# Designing a minibinder against a Xanthomonadales relaxase domain protein

The target is a relaxase/mobilization nuclease domain-containing protein from Xanthomonadales.

Target sequence: MIAKRIQNRKGTSSFARLSRYVVDARGQIDPRTWSRTADYILDSIHDGAKVGGVRITNCSADEPAAATLEVLATQALNTRSKSDKTYHLVVSFPAGEKPTMATMHAIEDRLCEAIGLADHQRLSAVHNDTAHLHIHIAINKVHPKTRRNVEPYYDQQRLMEACERLEVEYGLQRTN

Starting binder sequence: QEFSSEALFRILKKQLPGMNKKELKEFFRRLGKASGLPPEEYEEFYEQFMKRLEKEEEEEKEQ

In silico complex, binder last:
Amino acid sequence: MIAKRIQNRKGTSSFARLSRYVVDARGQIDPRTWSRTADYILDSIHDGAKVGGVRITNCSADEPAAATLEVLATQALNTRSKSDKTYHLVVSFPAGEKPTMATMHAIEDRLCEAIGLADHQRLSAVHNDTAHLHIHIAINKVHPKTRRNVEPYYDQQRLMEACERLEVEYGLQRTN
Amino acid sequence: QEFSSEALFRILKKQLPGMNKKELKEFFRRLGKASGLPPEEYEEFYEQFMKRLEKEEEEEKEQ
Repeated sequence: MIAKRIQNRKGTSSFARLSRYVVDARGQIDPRTWSRTADYILDSIHDGAKVGGVRITNCSADEPAAATLEVLATQALNTRSKSDKTYHLVVSFPAGEKPTMATMHAIEDRLCEAIGLADHQRLSAVHNDTAHLHIHIAINKVHPKTRRNVEPYYDQQRLMEACERLEVEYGLQRTN
Repeated sequence: QEFSSEALFRILKKQLPGMNKKELKEFFRRLGKASGLPPEEYEEFYEQFMKRLEKEEEEEKEQ
């Protein structure tokens, strides 16, 4: 498996846009309490084919739209940081490799731990394209208790090392 | 899945203990900007949230 951080375009990042990428279906928000722009952000489904439901971690909410708002509220409590507050992690498996959902959830948890974001709010989903299974993970870098915007230094190296260990541990194909 | 305005109120209220009116208004301004909303839309949402909050406080006094 290969785990990579997806870099946002300079000066633009939105957990709402990223979370819609992670989910196949729009969460419904009462239009009278949100603007049409918020509905637009939540309406679009990107090109992925989703397998299973959205996994919500470290949130009080149990629905994707509600969890997205919860994350946005947590991010808004951090007024000190000008840096991007969202981390987009993608885990790609080799063609034909299909770990169980339980194995993929365990891999997700271990990779988030490896970059120091285990306690952070996140939304994730397994996507199936034509050749490869992917886990798309939207992570809030703002810690829910300390409200610090955490930058995971050396994340690419930490992810690579964790992937190698997980491949051995779960009997998965070895990749570089 | 359907998401009601009541559930939204409960989630936001949990995030905001101990804020006064000025702090709440500023928080909704930041939340709206993070969501990509223009000022008139997040100001309207703030007002709806405050009306719902005041209604809850009145109901608690009646008990």

All structures and binding outcomes here are computational predictions, and none has been measured.

## Candidate 1: G36W/Q48M

Problem: What happens when the starting binder takes G36W/Q48M, putting tryptophan in a loop and methionine in helix 3?

Solution: Predicted binding is weaker, so the starting design remains the current lead. Neither Gly36 nor Gln48 of the binder has a stable target contact, and the candidate cannot be placed reliably on the target. The loop may need glycine's small size or flexibility, but either mutation could be responsible.

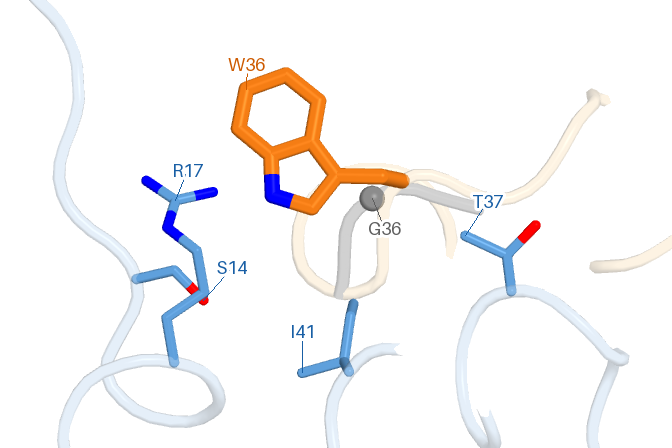
G36W overlaid on the earlier pose near target Ser14, Arg17, Thr37 and Ile41, with the old side chain gray, the new one orange and target residues blue. These views use one predicted model apiece and draw its polar contacts as dashes; the text goes by what most predictions agree on, which may be fewer bonds.

## Candidate 2: F3H

Problem: Does F3H, which puts a more polar ring in the binder's N-terminal loop, make a difference?

Solution: It is predicted to be harmless but no better, and is not kept. Binder Phe3 rests against target Ala66, whereas His3 finds no lasting partner in a shifted pose. That contact appears dispensable here.

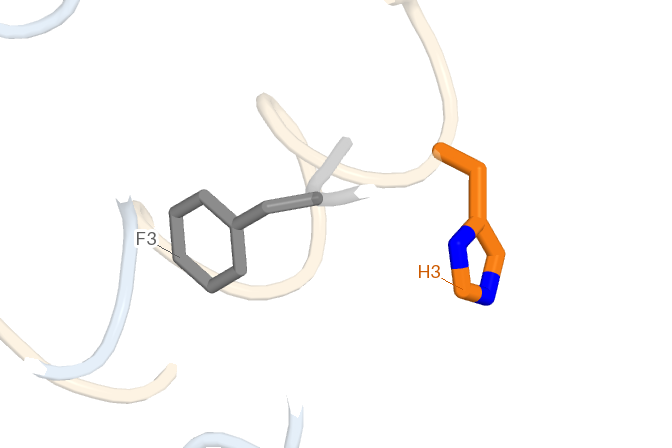
F3H, with the old binder overlaid on the new pose.

## Candidate 3: Q48I

Problem: How does Q48I, a polar-to-hydrophobic swap in binder helix 3, fare?

Solution: Predicted affinity is about the same, and the current lead stays. Although the pose moves, neither side chain engages the target consistently, which probably leaves isoleucine little to contribute.

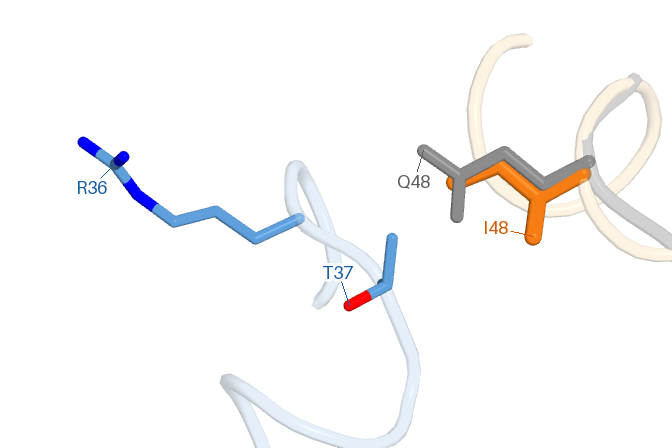
Q48I near target Arg36 and Thr37, with the old binder overlaid on the new pose.

## Candidate 4: E2L/R30D

Problem: E2L/R30D removes a charge near the binder's N-terminus and reverses one in helix 2. What follows?

Solution: The pair is expected to hurt and is dropped. In the current lead, Glu2 has no regular partner, but Arg30 hydrogen-bonds to the backbone of target Ala76 and lies against target Thr79. Aspartate is shorter and cannot donate that bond. This is a plausible cause, though the candidate's pose is uncertain and the mutations are not separated.

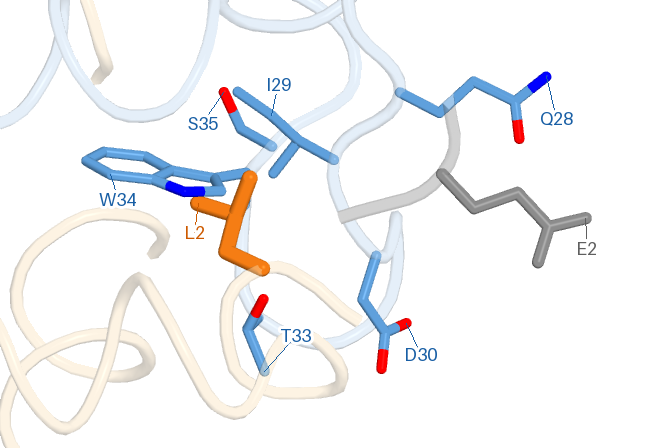
E2L overlaid on the earlier pose near target Gln28, Ile29, Asp30 and Trp34.

## Candidate 5: I11V/Q15F

Problem: In binder helix 1, I11V/Q15F trims one side chain and makes another aromatic. How does binding respond?

Solution: Predicted binding is stronger, and this becomes the current lead. Binder Val11 keeps isoleucine's contact with target Glu70 and trades target Ala61 for Ala66. Binder Phe15 gives up glutamine's hydrogen bond to target Thr74, retains Ala73 and reaches Leu77.

As the pose adjusts, binder Lys14 meets target Ser60 and binder Leu31 meets target Ala73. Covering nonpolar surface may outweigh the lost hydrogen bond, although neither mutation can be credited alone.

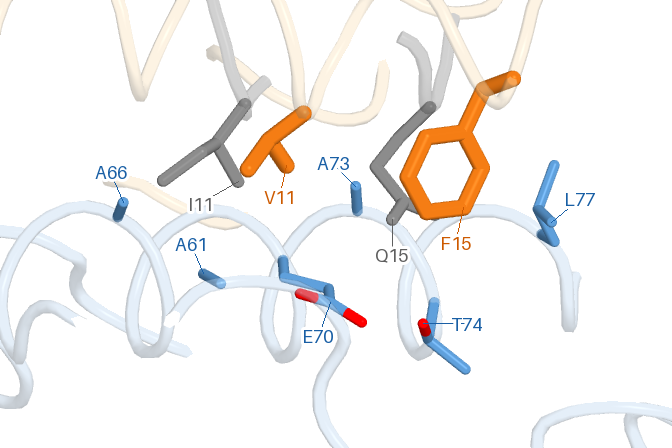
I11V/Q15F with target Ala61, Ala66, Glu70, Ala73, Thr74 and Leu77.

## Candidate 6: S35N

Problem: What does S35N, a somewhat larger polar side chain in binder helix 2, do?

Solution: Predicted affinity decreases sharply, so serine stays. Binder Ser35 only grazes target Asp30, Pro31, Arg32 and Leu72, and no dependable pose emerges with asparagine. An amide may be costly to bury beside target Leu72 without a hydrogen-bond partner.

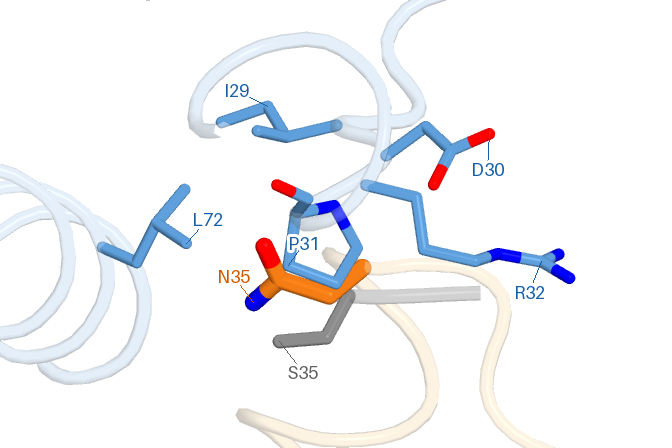
S35N overlaid on the earlier pose near target Asp30, Pro31, Arg32 and Leu72.

## Candidate 7: L8F/R30K/G36V

Problem: L8F/R30K/G36V alters binder helix 1, helix 2 and the following loop without changing charge. Where does it score?

Solution: It scores far below the current lead and is discarded. Beforehand, binder Leu8 sits against target Ala66 and Leu69, binder Arg30 meets target Thr79, and binder Gly36 skims target Pro31 and Arg32. Added bulk or lysine's shorter reach could disturb this fit, but without a trustworthy new pose the cause stays open.

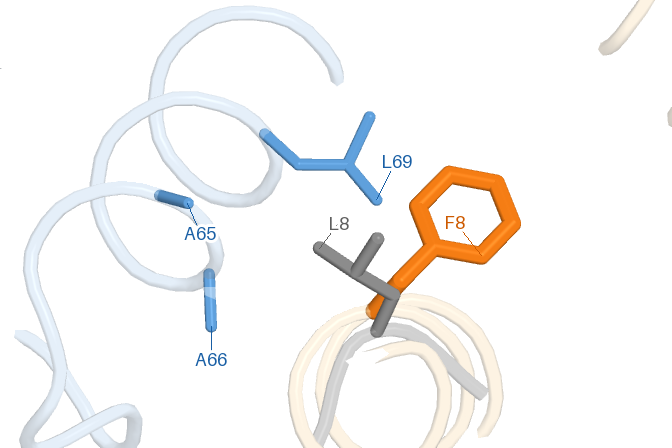
L8F overlaid on the earlier pose near target Ala65, Ala66 and Leu69.

## Candidate 8: M19I/S35F

Problem: How does the binder take M19I/S35F, with a branched residue in a loop and an aromatic ring in helix 2?

Solution: Predicted binding weakens, and the current lead holds. Binder Met19 only brushes target Leu77, and binder Ser35 is similarly marginal near target Leu72. The model cannot settle on a placement for the candidate. A rigid ring may fit poorly at position 35, though M19I could also contribute.

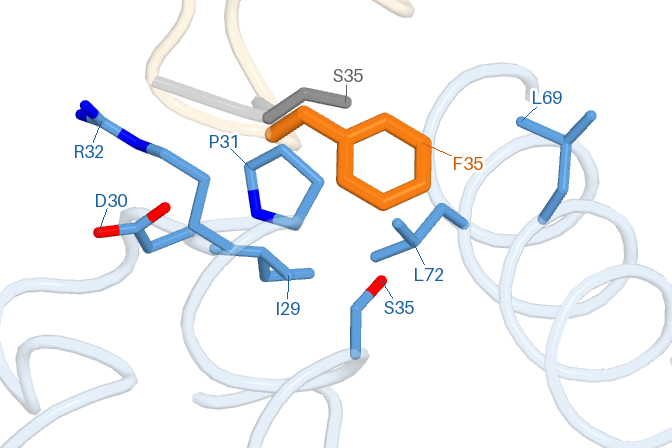
S35F overlaid on the earlier pose near target Pro31, Arg32, Leu69 and Leu72.

## Candidate 9: A34L

Problem: A34L enlarges a nonpolar side chain in binder helix 2. What is the effect?

Solution: Predicted affinity increases greatly, making this the current lead. Binder Ala34 has no persistent contact, while Leu34 reaches target Gln75 and Ala76. In the shifted pose, binder Phe15 gains target Thr74 and binder Lys14 stops packing against target Ser60. The gain belongs to this single mutation, probably because leucine fills space along the target helix that alanine leaves empty.

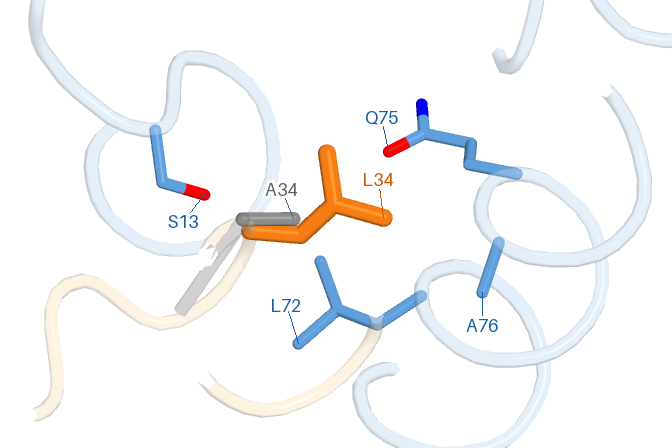
A34L near target Leu72, Gln75 and Ala76, with the old binder overlaid on the new pose.

## Candidate 10: E41K/F49Y

Problem: What comes of E41K/F49Y, a charge reversal and an added hydroxyl in binder helix 3?

Solution: Predicted binding is much weaker, so neither mutation is kept. Neither position holds a steady target contact before or after. Yet the pose moves: binder Val11 loses target Ala66 and Leu69, and binder Leu12 also loses that leucine. The harm seems indirect, and local contacts do not explain it.

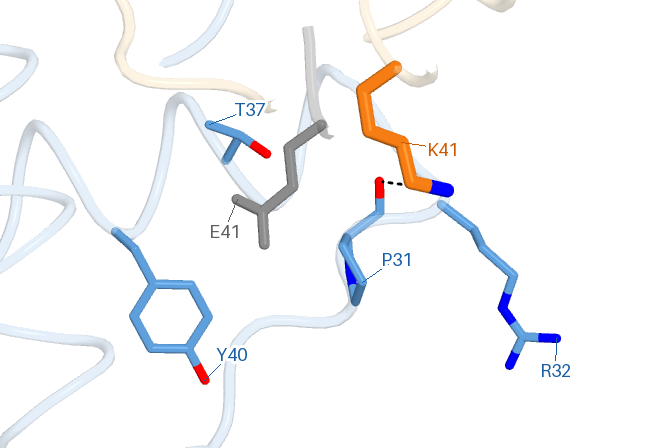
E41K with target Pro31, Arg32, Thr37 and Tyr40.

## Candidate 11: S4L/P39K

Problem: S4L/P39K puts leucine in the binder's N-terminal loop and replaces a proline in helix 3. How does it compare?

Solution: It scores above the current lead and replaces it. Neither site contacts the target consistently in either design. The binder resettles, bringing its Leu37 against target Arg32 and Trp34, and its Glu41 against target Arg32. Meanwhile, binder Val11 leaves target Leu69 and binder Phe45 leaves target Trp34. Removing proline may let the nearby backbone adjust, but that mutation is not tested alone.

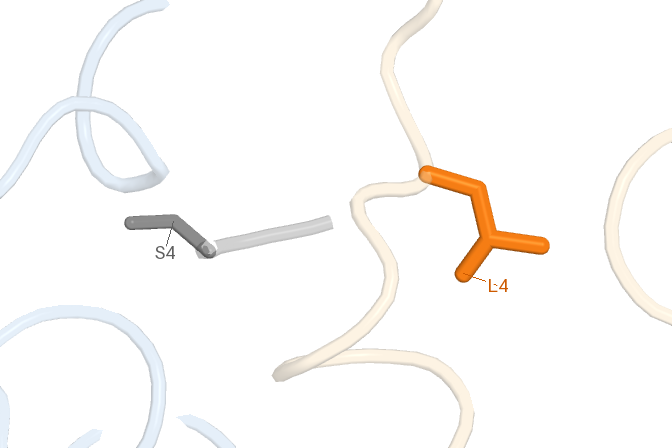
S4L, with the old binder overlaid on the new pose.

## Candidate 12: L12I/L34I

Problem: Does it matter if L12I/L34I exchanges leucines in binder helices 1 and 2 for their isomer?

Solution: The exchange is predicted to be very harmful, and both leucines stay. Binder Ile12 still meets target Leu69, but binder Ile34 keeps only target Gln75, losing Ala76. The pose shifts, returning binder Val11 to target Leu69 while binder Glu41 stops packing against target Arg32. Isoleucine branches closer to the backbone and favors helices less, which may spoil the fit at either site.

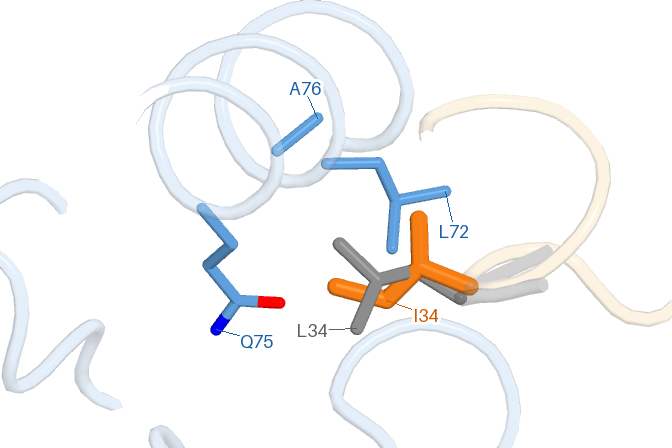
L34I with target Leu72, Gln75 and Ala76.

## Candidate 13: A7H/V11Y/E41D

Problem: A7H/V11Y/E41D adds polar rings to binder helix 1 and shortens an acid in helix 3. What results?

Solution: Predicted affinity decreases steeply, and the candidate is set aside. Binder Ala7 hardly reaches the target, whereas His7 lies against target Ser60 and Ala61 and hydrogen-bonds to the Ala61 backbone and Glu70. Binder Tyr11 trades target Ala66 for Ala73 and hydrogen-bonds to target Thr74 and Gln121.

However, binder Asp41 lacks glutamate's salt bridge to target Arg32, and binder Leu8 and Leu12 lose target Ala66 and Leu69, respectively. The new hydrogen bonds apparently cannot repay these losses.

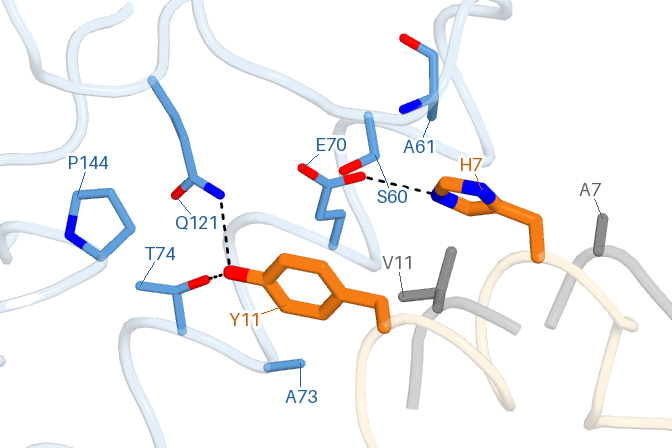
A7H/V11Y with target Ser60, Ala61, Glu70, Ala73, Thr74 and Gln121.

## Candidate 14: L12I/F45P

Problem: What about L12I/F45P, with isoleucine in binder helix 1 and proline in helix 3?

Solution: This pair is expected to hurt badly and is not carried forward. In the current lead, Leu12 rests on target Leu69 and Phe45 lightly touches it, while the candidate has no credible pose. Proline may break helix 3, but L12I also appears in another poorly scoring pair and cannot be cleared.

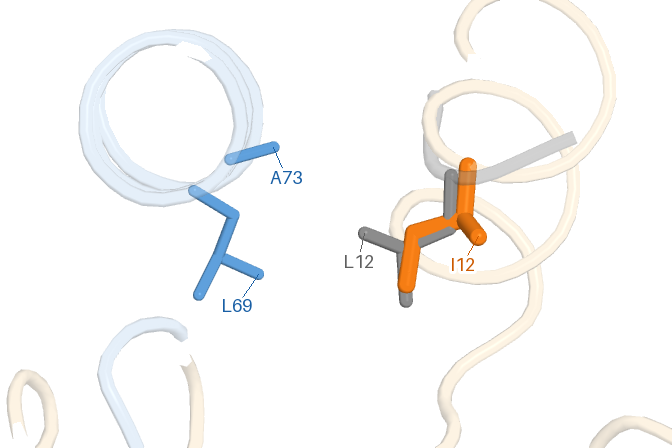
L12I with target Leu69 and Ala73.

## Candidate 15: E41S

Problem: How does E41S alone, a small neutral residue in binder helix 3, affect the design?

Solution: Predicted binding is weaker, so glutamate stays. Binder Glu41 forms a salt bridge with target Arg32, which serine cannot replace. Binder Leu37 also loses that arginine, although binder Val11 regains target Leu69. The result suggests that a long acidic side chain is useful here.

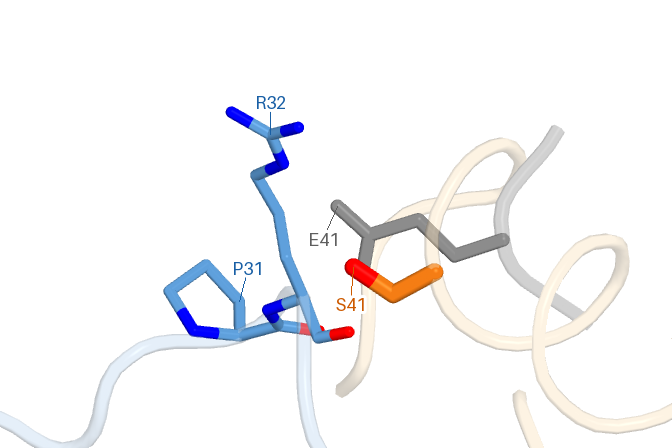
E41S with target Pro31 and Arg32.

## Candidate 16: A7K/L8G/S35L

Problem: A7K/L8G/S35L adds a charge and removes a side chain in binder helix 1, and puts leucine in helix 2. What is the balance?

Solution: The combination is predicted to be helpful and becomes the current lead. Where alanine only grazed the target, binder Lys7 forms a salt bridge with target Glu63 and leans on Leu42. Binder Leu35 packs against target Ser35, Thr37 and Leu72, replacing serine's faint contacts. Binder Gly8 gives up leucine's packing with target Ser35, Ala65, Ala66 and Leu69.

In the new pose, binder Phe3, Ser5 and Val11 gain target Thr37, Asp39 and Leu69, respectively. Binder Lys14 loses its hydrogen bond to target Ser60, and binder Leu37 leaves target Arg32 and Trp34. The gains seem to outweigh the losses, but each mutation's share is unknown.

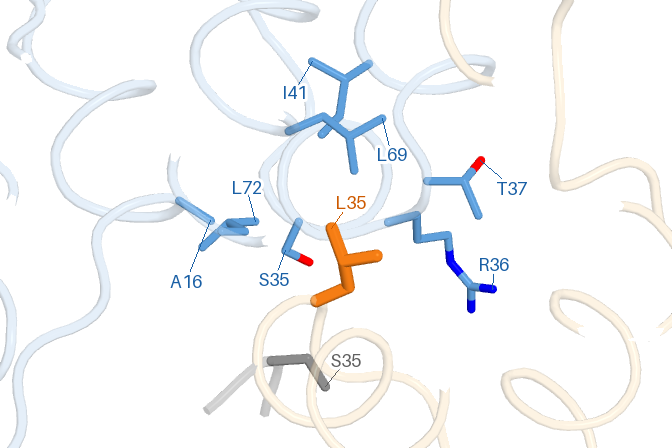
S35L with target Ser35, Thr37, Leu69 and Leu72.

## The final design and what the target favors

Candidate 16 is the best design overall, with a confidently modelled interface and far stronger predicted binding than the start. It carries S4L/A7K/L8G/I11V/Q15F/A34L/S35L/P39K.

Final binder sequence: QEFLSEKGFRVLKKFLPGMNKKELKEFFRRLGKLLGLPKEEYEEFYEQFMKRLEKEEEEEKEQ

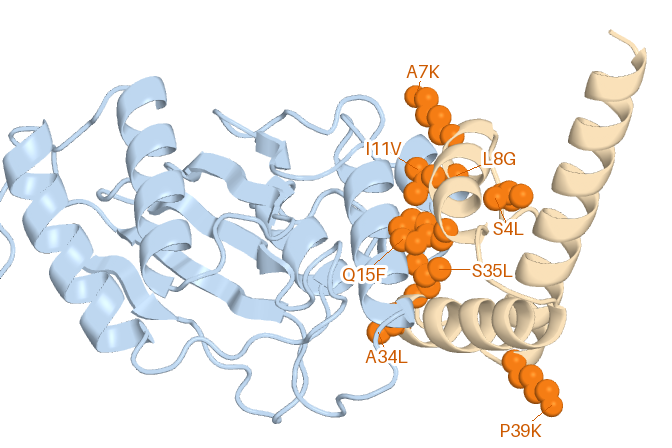
The final complex, with the target pale blue, the binder pale orange and side chains that differ from the start as orange spheres.

The predictions favor hydrophobic cover along the target helix from Ala66 to Leu77. The binder supplies aliphatic Val11, Leu12 and Leu31 around target Leu69, aromatic Phe15 and Phe27 over target Ala73 and Leu77, and Leu34 and Leu35 beside target Leu72. Binder Leu34 has the clearest individual support.

Around this patch, the models favor long charged side chains. Binder Lys7 pairs with target Glu63, binder Arg30 bonds to the backbone of target Ala76, and binder Glu41 pairs with a target arginine, Arg32 earlier and Arg36 in the final pose. Small, polar Ser5 of the binder adds hydrogen bonds to target Asp39.

The predictions disfavor asparagine at binder position 35 and replacing binder Glu41. With less certainty, because these mutations come in combinations, they also argue against binder isoleucines at 12 and 34, large rings at 11 and 35, bulk at 36, proline at 45 and replacing Arg30. Overall, they favor well-fitted nonpolar packing over extra hydrogen bonds that come at its expense.